Student: The target is a DUF6415 family natural product biosynthesis protein from Streptomyces.

Target sequence: MTSTPPEAAATQGPDVPPDGDQRPVDVETIRASIAEAHRLRGLAATDAELLDVTAALRGHIAVLLPDVQAATDELWHGSLEWSRRSGRLSGIRAQCDQKVGAGKLASYVQVNQLQRDCEWLLTDYEARQK

Starting binder: SEKERKLKEWLRELNRYERMVRKYRKLDPDNEKFEEALRKLREKRREIKEYLKEGAEAISEEELKKLEKEALPAAIKAYRAIREFKYERFARR

The two are predicted to dock like this:
């Protein structure tokens, strides 16, 4: 029995992009999903379209959330800003795992809230890239 | 009819949002966003009830689509008021 895993060639660099413009966050794709969510409010969306954009927005939130959380954790934990951001981040996590009732209005409301959460996270992310 | 079914379904959904807002309003009675959300919800519920009273078959497809598009902002406003309240309450823990 081998007590040592294979050599950590998986740490060969750089599997993680250097800091800067080459982060794994694909802002253009995230913006496209946000725009699609807006478009669906203006049209008679199918259940499939609503499901697809919901999944995309949840994925984008999952990508952005750790970055925004990490930035929030660096604030003084006694500050009002830290408290407000922490509350919002907690709410965003809860929304990602939650359905609010059944029906077509509920589906649109869910998409709208995911789009707004995604937009808030993206705005925060982009502000720190500058 | 199909139109009647849609109107009744939307009425049930809007009523659910109104109940949710009233639940949280008990915790923050002076919250202006809850009052505005209730006003919009009640307005749309009243409109839907009038169509149901007059006979759902009288509404045109265009009117039905317009009503759906107007009911959505009312539901969104209610849900957002609740989310914003929860963010602030959680942050003050």
């Amino acid at each position: 029995m081998t007590s040592t895993p294979p050599e950590a060639a998986a740490t060969q660099g750089p599997d993680v992009p250097p800091d800067g413009d080459q982060r794994p966050v694909d802002v253009e794709t995230i913006r496209a999903s946000i725009a699609e969510a807006h478009r669906l409010r203006g049209l008679a969306a199918t259940d499939a379209e609503l499901l697809d954009v919901t999944a995309a927005l949840r994925g984008h939130i999952a990508v952005l959330l750790p970055d925004v959380q990490a930035a929030t954790d660096e604030l003084w934990h006694g500050s009002l800003e830290w408290s407000r951001r922490s509350g919002r981040l907690s709410g965003i996590r809860a929304q990602c795992d939650q359905k609010v009732g059944a029906g077509k209005l509920a589906s649109y409301v869910q998409v709208n809230q995911l789009q707004r959460d995604c937009e808030w996270l993206l705005t925060d992310y982009e502000a720190r890239q500058k | 009819s199909e139109k009647e079914r849609k109107l009744k379904e939307w009425l049930r959904e809007l009523n659910r949002y109104e109940r949710m807002v009233r639940k949280y309003r008990k915790l923050d009675p002076d919250n202006e966003k809850f009052e505005e959300a209730l006003r919009k919800l009640r307005e749309k519920r009243r409109e839907i009830k009038e169509y149901l009273k007059e006979g759902a078959e009288a509404i045109s497809e265009e009117e039905l689509k317009k009503l759906e598009k107007e009911a959505l902002p009312a539901a969104i406003k209610a849900y957002r008021a609740i989310r914003e309240f929860k963010y602030e309450r959680f942050a003050r823990r």

All structures and binding outcomes here are predictions, with no measurements behind them.

What does the binder substitution Ile76Leu do?

Tutor: It is expected to help, and gives the new working design. On the binder's third helix, leucine meets target Val109 and Asn112 just as isoleucine does. Binder Arg80 gains hydrogen bonds to target Asn112 and Gln113, so the altered branching may let its neighbours settle better.

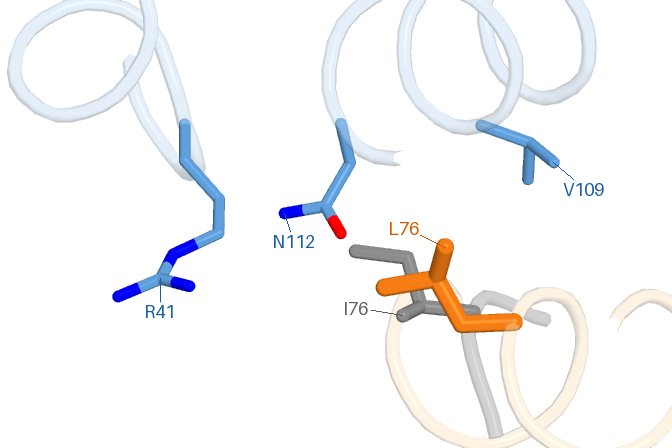
Ile76Leu beside target Arg41, Val109 and Asn112, with the old side chain gray, the new one orange and target residues blue. Dashes in these pictures mark polar contacts in a single prediction; the text goes by what most predictions agree on, which may be fewer bonds.

Student: What about Glu68Ile + Tyr87Ser + Glu88Gln?

Tutor: This step is predicted to weaken binding and is dropped. Ser87 trades the ring's contact with target Ser90, Gly91 and Ala94 for a hydrogen bond to the backbone of target Gly87. Gln88 loses target Arg88, while position 68 stays peripheral. Lost packing may outweigh the new bond.

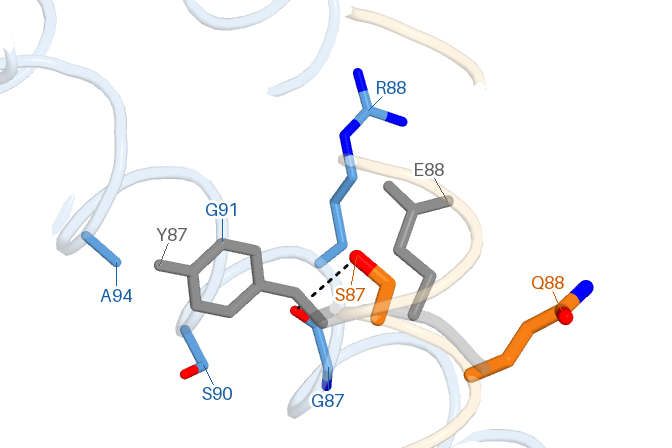
Tyr87Ser + Glu88Gln near target Gly87, Arg88, Ser90, Gly91 and Ala94.

Student: And Ala75Leu alone?

Tutor: It is expected to hurt badly, so alanine stays. Leucine reaches target Val109 as well as Leu105, but binder Glu13, on the first helix, loses target Gly103 and its hydrogen bonds to the backbone of target Lys104 and Leu105. The added bulk probably pushes that anchor out of place.

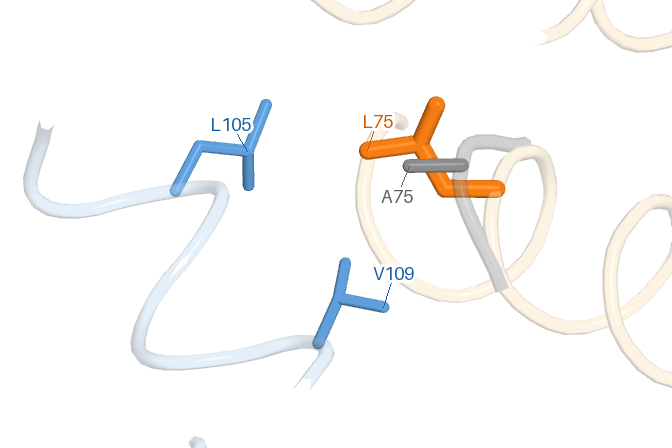
Ala75Leu beside target Leu105 and Val109.

Student: How does Lys69Ala + Ala75Met + Arg80Ser fare?

Tutor: It underperforms severely in silico and is discarded. Ala69 gives up only a marginal contact, and Ser80 hydrogen-bonds to target Gln113 and Arg116 instead of Asn112 and Gln113. Met75 reaches target Val109, and binder Glu13 suffers the same losses as before, again suggesting crowding.

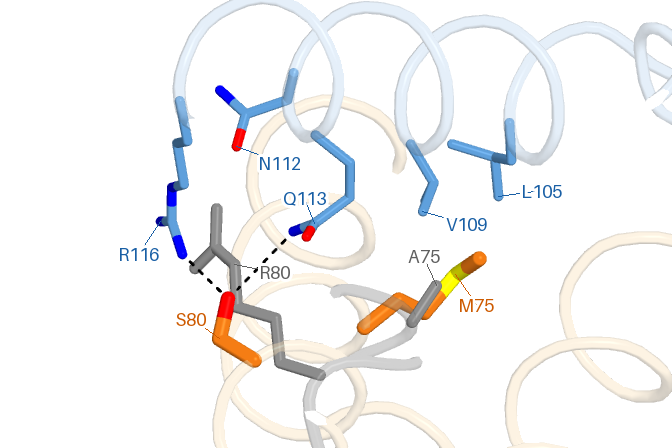
Arg80Ser + Ala75Met with target Leu105, Val109, Asn112, Gln113 and Arg116.

Student: What happens with Leu14Tyr + Tyr17Glu + Ala91Lys?

Tutor: The variant is far less likely to bind, by the model, and is set aside. In the working design, Leu14 contacts target Leu105, Tyr17 grazes target Ala106 and Val109, and Ala91 grazes target Ser83. A charge at 17 may suit that nonpolar patch poorly, but the variant cannot be placed reliably, so its contacts are unknown.

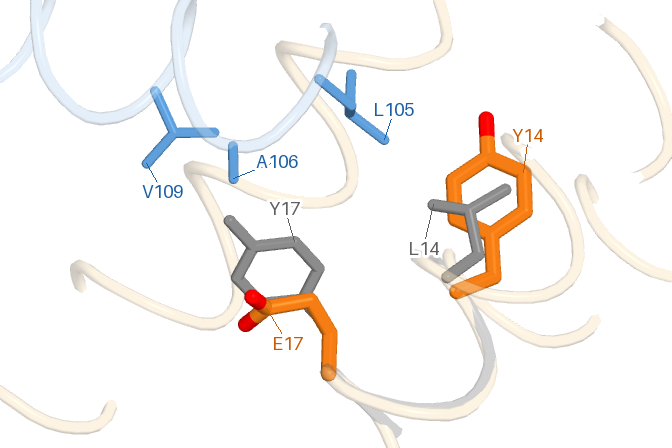
Tyr17Glu + Leu14Tyr laid onto the earlier pose, near target Leu105, Ala106 and Val109.

Student: And Glu13Met + Leu72Trp + Glu88Tyr?

Tutor: This is expected to be a much weaker binder and is not kept. No dependable pose emerges to explain why. Methionine cannot reproduce Glu13's hydrogen bonds to the target backbone, and tryptophan may be too large where Leu72 meets target Leu105, Tyr108 and Val109. Glu88's contact with target Arg88 is also at stake.

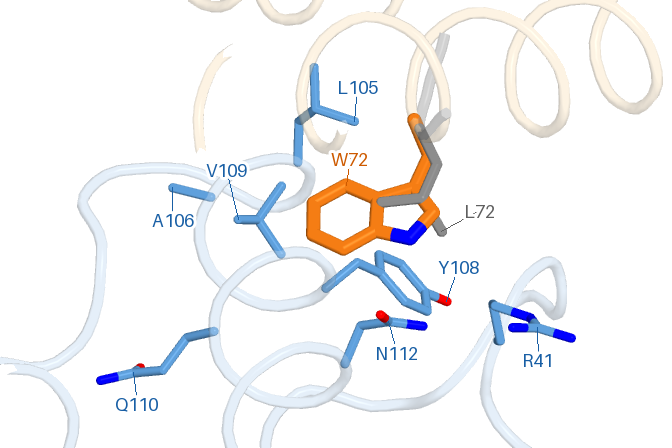
Leu72Trp laid onto the earlier pose, among target residues including Leu105, Tyr108 and Val109.

Student: What of Arg16Ser + Phe85Leu + Tyr87Asn?

Tutor: The step is expected to hurt, so the working design stands. Asn87 touches target Gly87 in place of the wider patch that tyrosine covers, and neither Ser16 nor Leu85 holds a lasting contact. Binder Glu13 also loses its bond to the backbone of target Lys104. Either loss could contribute.

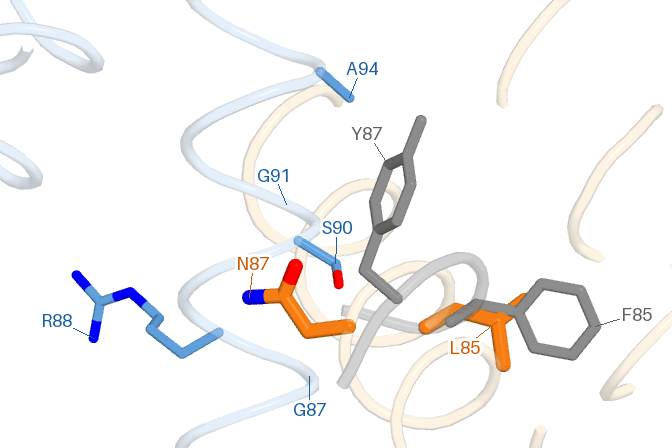
Tyr87Asn + Phe85Leu with target Gly87, Arg88, Ser90, Gly91 and Ala94.

Student: How about Glu68Asp + Arg83Asp + Arg92Ile?

Tutor: It is predicted to weaken binding greatly and is dropped. Binder Arg83 forms a salt bridge with target Asp117, whereas Asp83 pairs with target Arg116 in a different pose. Positions 68 and 92 offer little or no contact either way, making the charge reversal the likeliest cause.

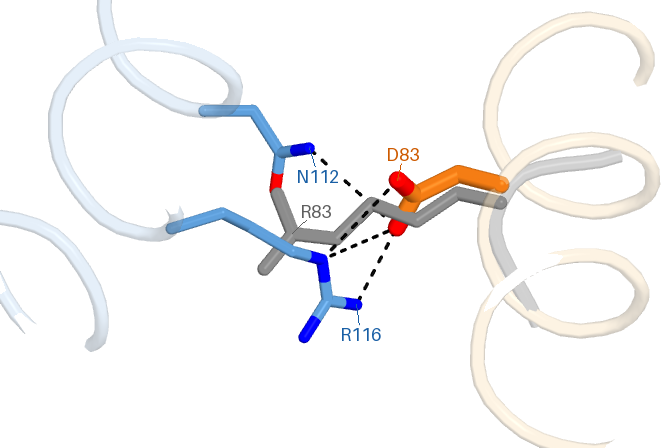
Arg83Asp near target Asn112 and Arg116, with the old binder laid onto the new pose.

Student: What does Lys77Gln + Arg80Gln + Tyr87Asn + Phe90Tyr do?

Tutor: It outperforms in silico and becomes the working design. Gln80 keeps a hydrogen bond to target Gln113 while removing a positive charge beside target Arg116. Tyr90 rests against target Ser86, Gly87 and Ser90, where phenylalanine has no stable hold. Asn87 again meets target Gly87, and position 77 stays clear. Less repulsion and new packing may both help, though neither is isolated.

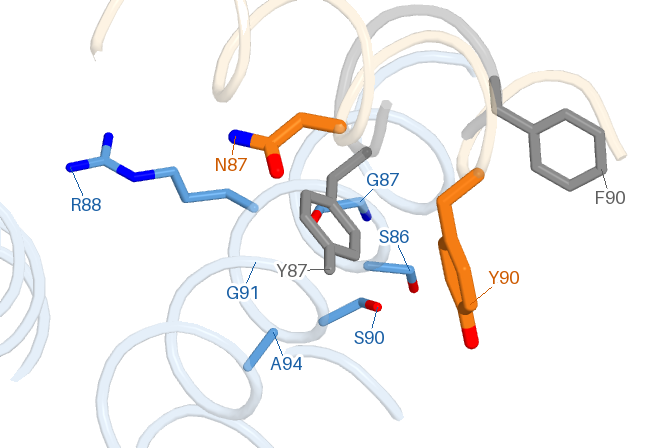
Tyr87Asn + Phe90Tyr with target residues including Ser86, Gly87 and Ser90.

Student: And Leu14His + Leu76Arg + Arg83Ser?

Tutor: By the model, this is much less likely to bind, and it is set aside. Its placement is too uncertain to show new contacts. Plausibly, serine forfeits the salt bridge to target Asp117, while histidine and arginine bring polarity where the leucines meet target Leu105 and Val109.

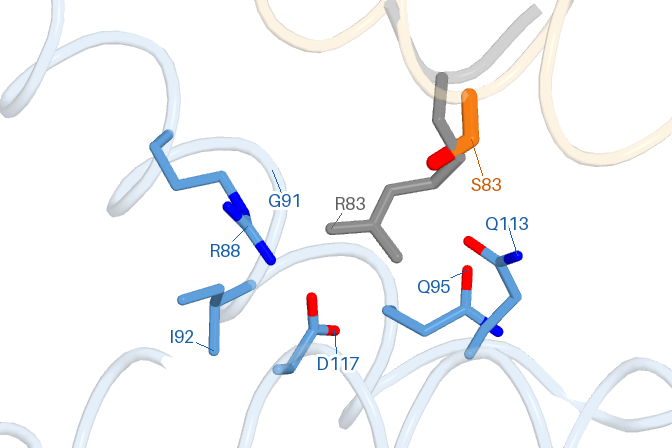
Arg83Ser laid onto the earlier pose, near target Gln95, Gln113 and Asp117.

Student: What about Arg16Met + Tyr17Trp + Glu68Asp?

Tutor: It is expected to hurt considerably and is not kept. Trp17 reaches target Val100 and Val109, and Asp68 meets target Leu43, but Met16 loses the hydrogen bond to the backbone of target Ala102. Binder Trp10 and Ala71 both leave target Leu105, suggesting that the bigger ring disturbs nearby packing.

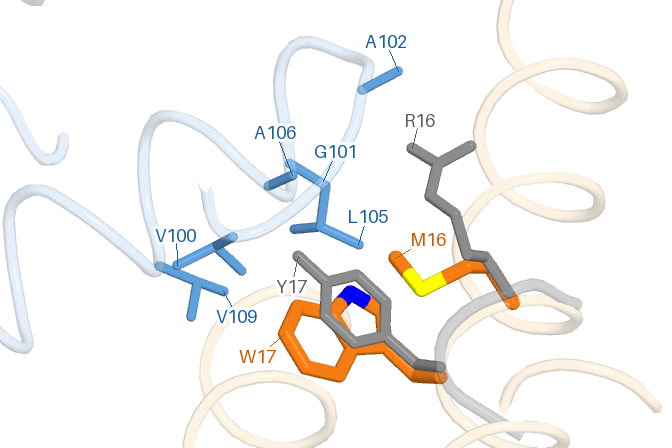
Tyr17Trp + Arg16Met near target Val100, Ala102, Leu105 and Val109.

Student: How does Ala75Trp + Leu76Asp + Arg83Asn compare?

Tutor: It underperforms by a wide margin in silico and is discarded. Asp76 gains a salt bridge to target Arg116 but leaves target Val109, and Asn83 loses the bridge to target Asp117. With Trp75 against target Leu105, binder Glu13 loses the same backbone bonds as with leucine or methionine at 75.

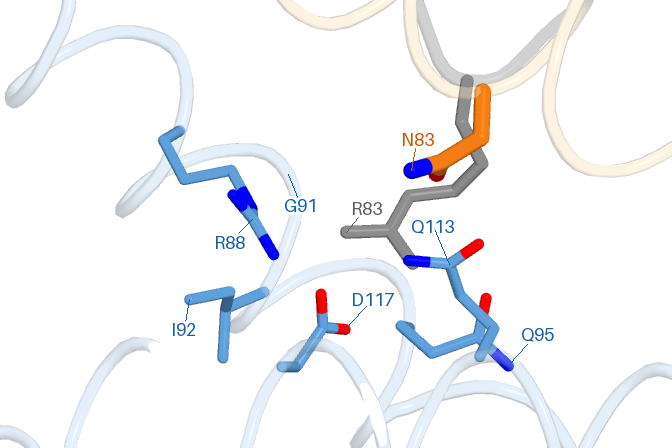
Arg83Asn near target Gln95, Gln113 and Asp117.

Student: And Trp10Ile + Tyr17Phe + Leu76Val?

Tutor: This step is predicted to strengthen binding and is carried forward. Where tyrosine only skims the surface, Phe17 settles against target Val100, Leu105, Ala106 and Val109. Ile10 gives up target Leu105, and Val76 keeps target Asn112 but not Val109. Shedding the hydroxyl plausibly suits this nonpolar patch, although the smaller side chains at 10 and 76 may share the credit.

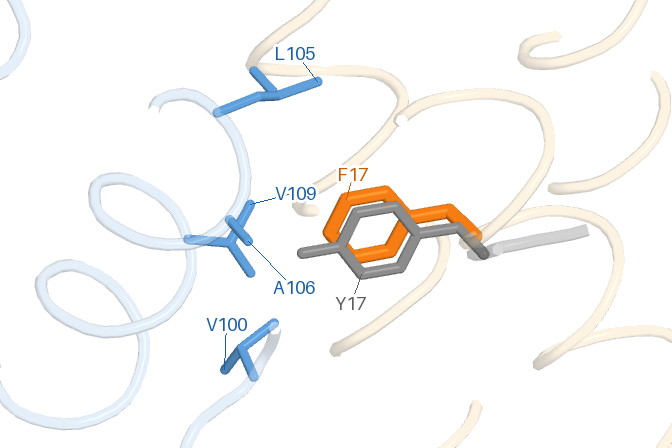
Tyr17Phe with target Val100, Leu105, Ala106 and Val109.

Student: What does Leu14Tyr do by itself?

Tutor: Predicted binding is essentially unchanged, so leucine stays. Both side chains contact target Leu105. This tolerance hints that Tyr17Glu or Ala91Lys accounts for the earlier result involving Leu14Tyr, though the surrounding design now differs.

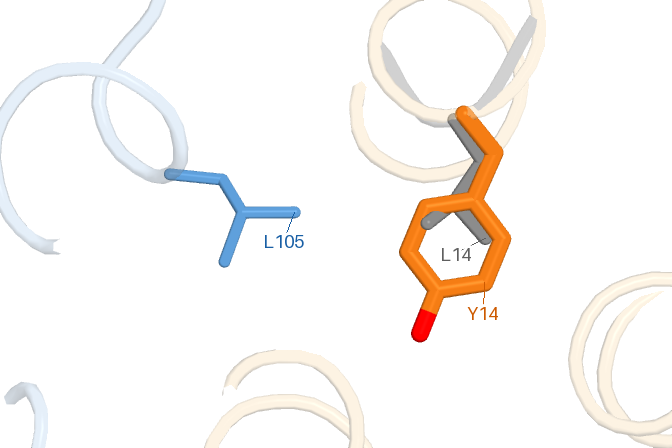
Leu14Tyr beside target Leu105.

Student: What about Arg16Leu + Phe17Leu + Gln80Val?

Tutor: It is expected to be a far weaker binder and is dropped. Leu17 loses hold of the patch that phenylalanine covers, Val80 only brushes target Gln113 and Arg116, and position 16 remains unengaged. Binder Ala71 also leaves target Leu105. Hydrophobicity alone seems insufficient at 17, where the ring's reach may matter.

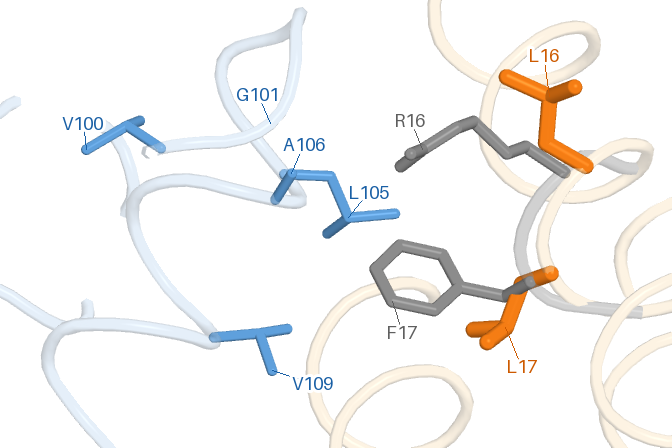
Phe17Leu + Arg16Leu near target Val100, Leu105, Ala106 and Val109.

Student: And Arg16Gln + Phe17Tyr + Val76His + Arg83Tyr?

Tutor: This is predicted to weaken binding sharply, so the working design stands. Tyr17 again sits loosely, and Gln16 just grazes target Gly101. His76 adds contacts with target Val109, Gln113 and Arg116, while Tyr83 replaces the salt bridge to target Asp117 with a hydrogen bond. Those gains apparently cannot offset looser packing and the lost charge pair.

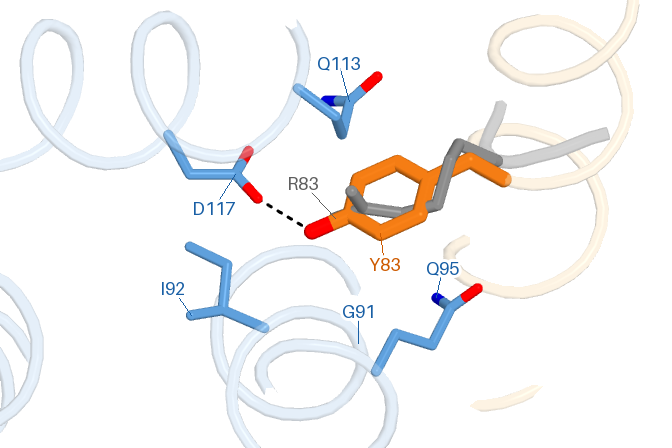
Arg83Tyr near target Gln95, Gln113 and Asp117.

Student: Which design comes out best overall?

Tutor: The one carrying Trp10Ile + Tyr17Phe + Ile76Val + Lys77Gln + Arg80Gln + Tyr87Asn + Phe90Tyr. It is expected to be a much stronger binder than the start, and its interface is confidently modelled.

Final binder: SEKERKLKEILRELNRFERMVRKYRKLDPDNEKFEEALRKLREKRREIKEYLKEGAEAISEEELKKLEKEALPAAVQAYQAIREFKNERYARR

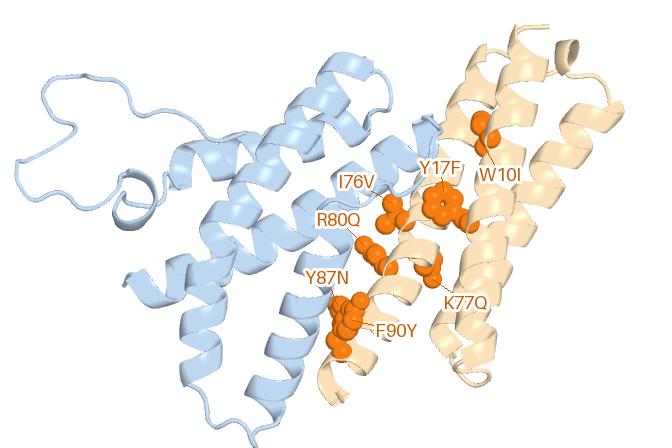
The final complex, with the target pale blue, the binder pale orange and side chains that differ from the start as orange spheres.

Student: So what does this target want from a binder?

Tutor: The predictions favor a snug nonpolar fit around target Leu105, supplied by binder Leu14, Phe17, Ala71, Leu72 and Ala75, with binder Glu13 hydrogen-bonding to the backbone of target Lys104 through Ala106. Position 14 tolerates tyrosine, but 17 appears best served by phenylalanine, and 75 by staying small.

Along the third helix, they favor Tyr79 hydrogen-bonding to target Gln95, a positive Arg83 paired with target Asp117, and a modest aliphatic side chain at 76. Neutral Gln80 beside target Arg116 and Tyr90 over target Gly87 and Gly91 also look suitable, though their support comes from a combined step.

The changes to avoid, by the model, are bulk at 75 and, judging from grouped substitutions, charge at 17 or 76, an oversized ring at 17, and the loss of Glu13 or Arg83.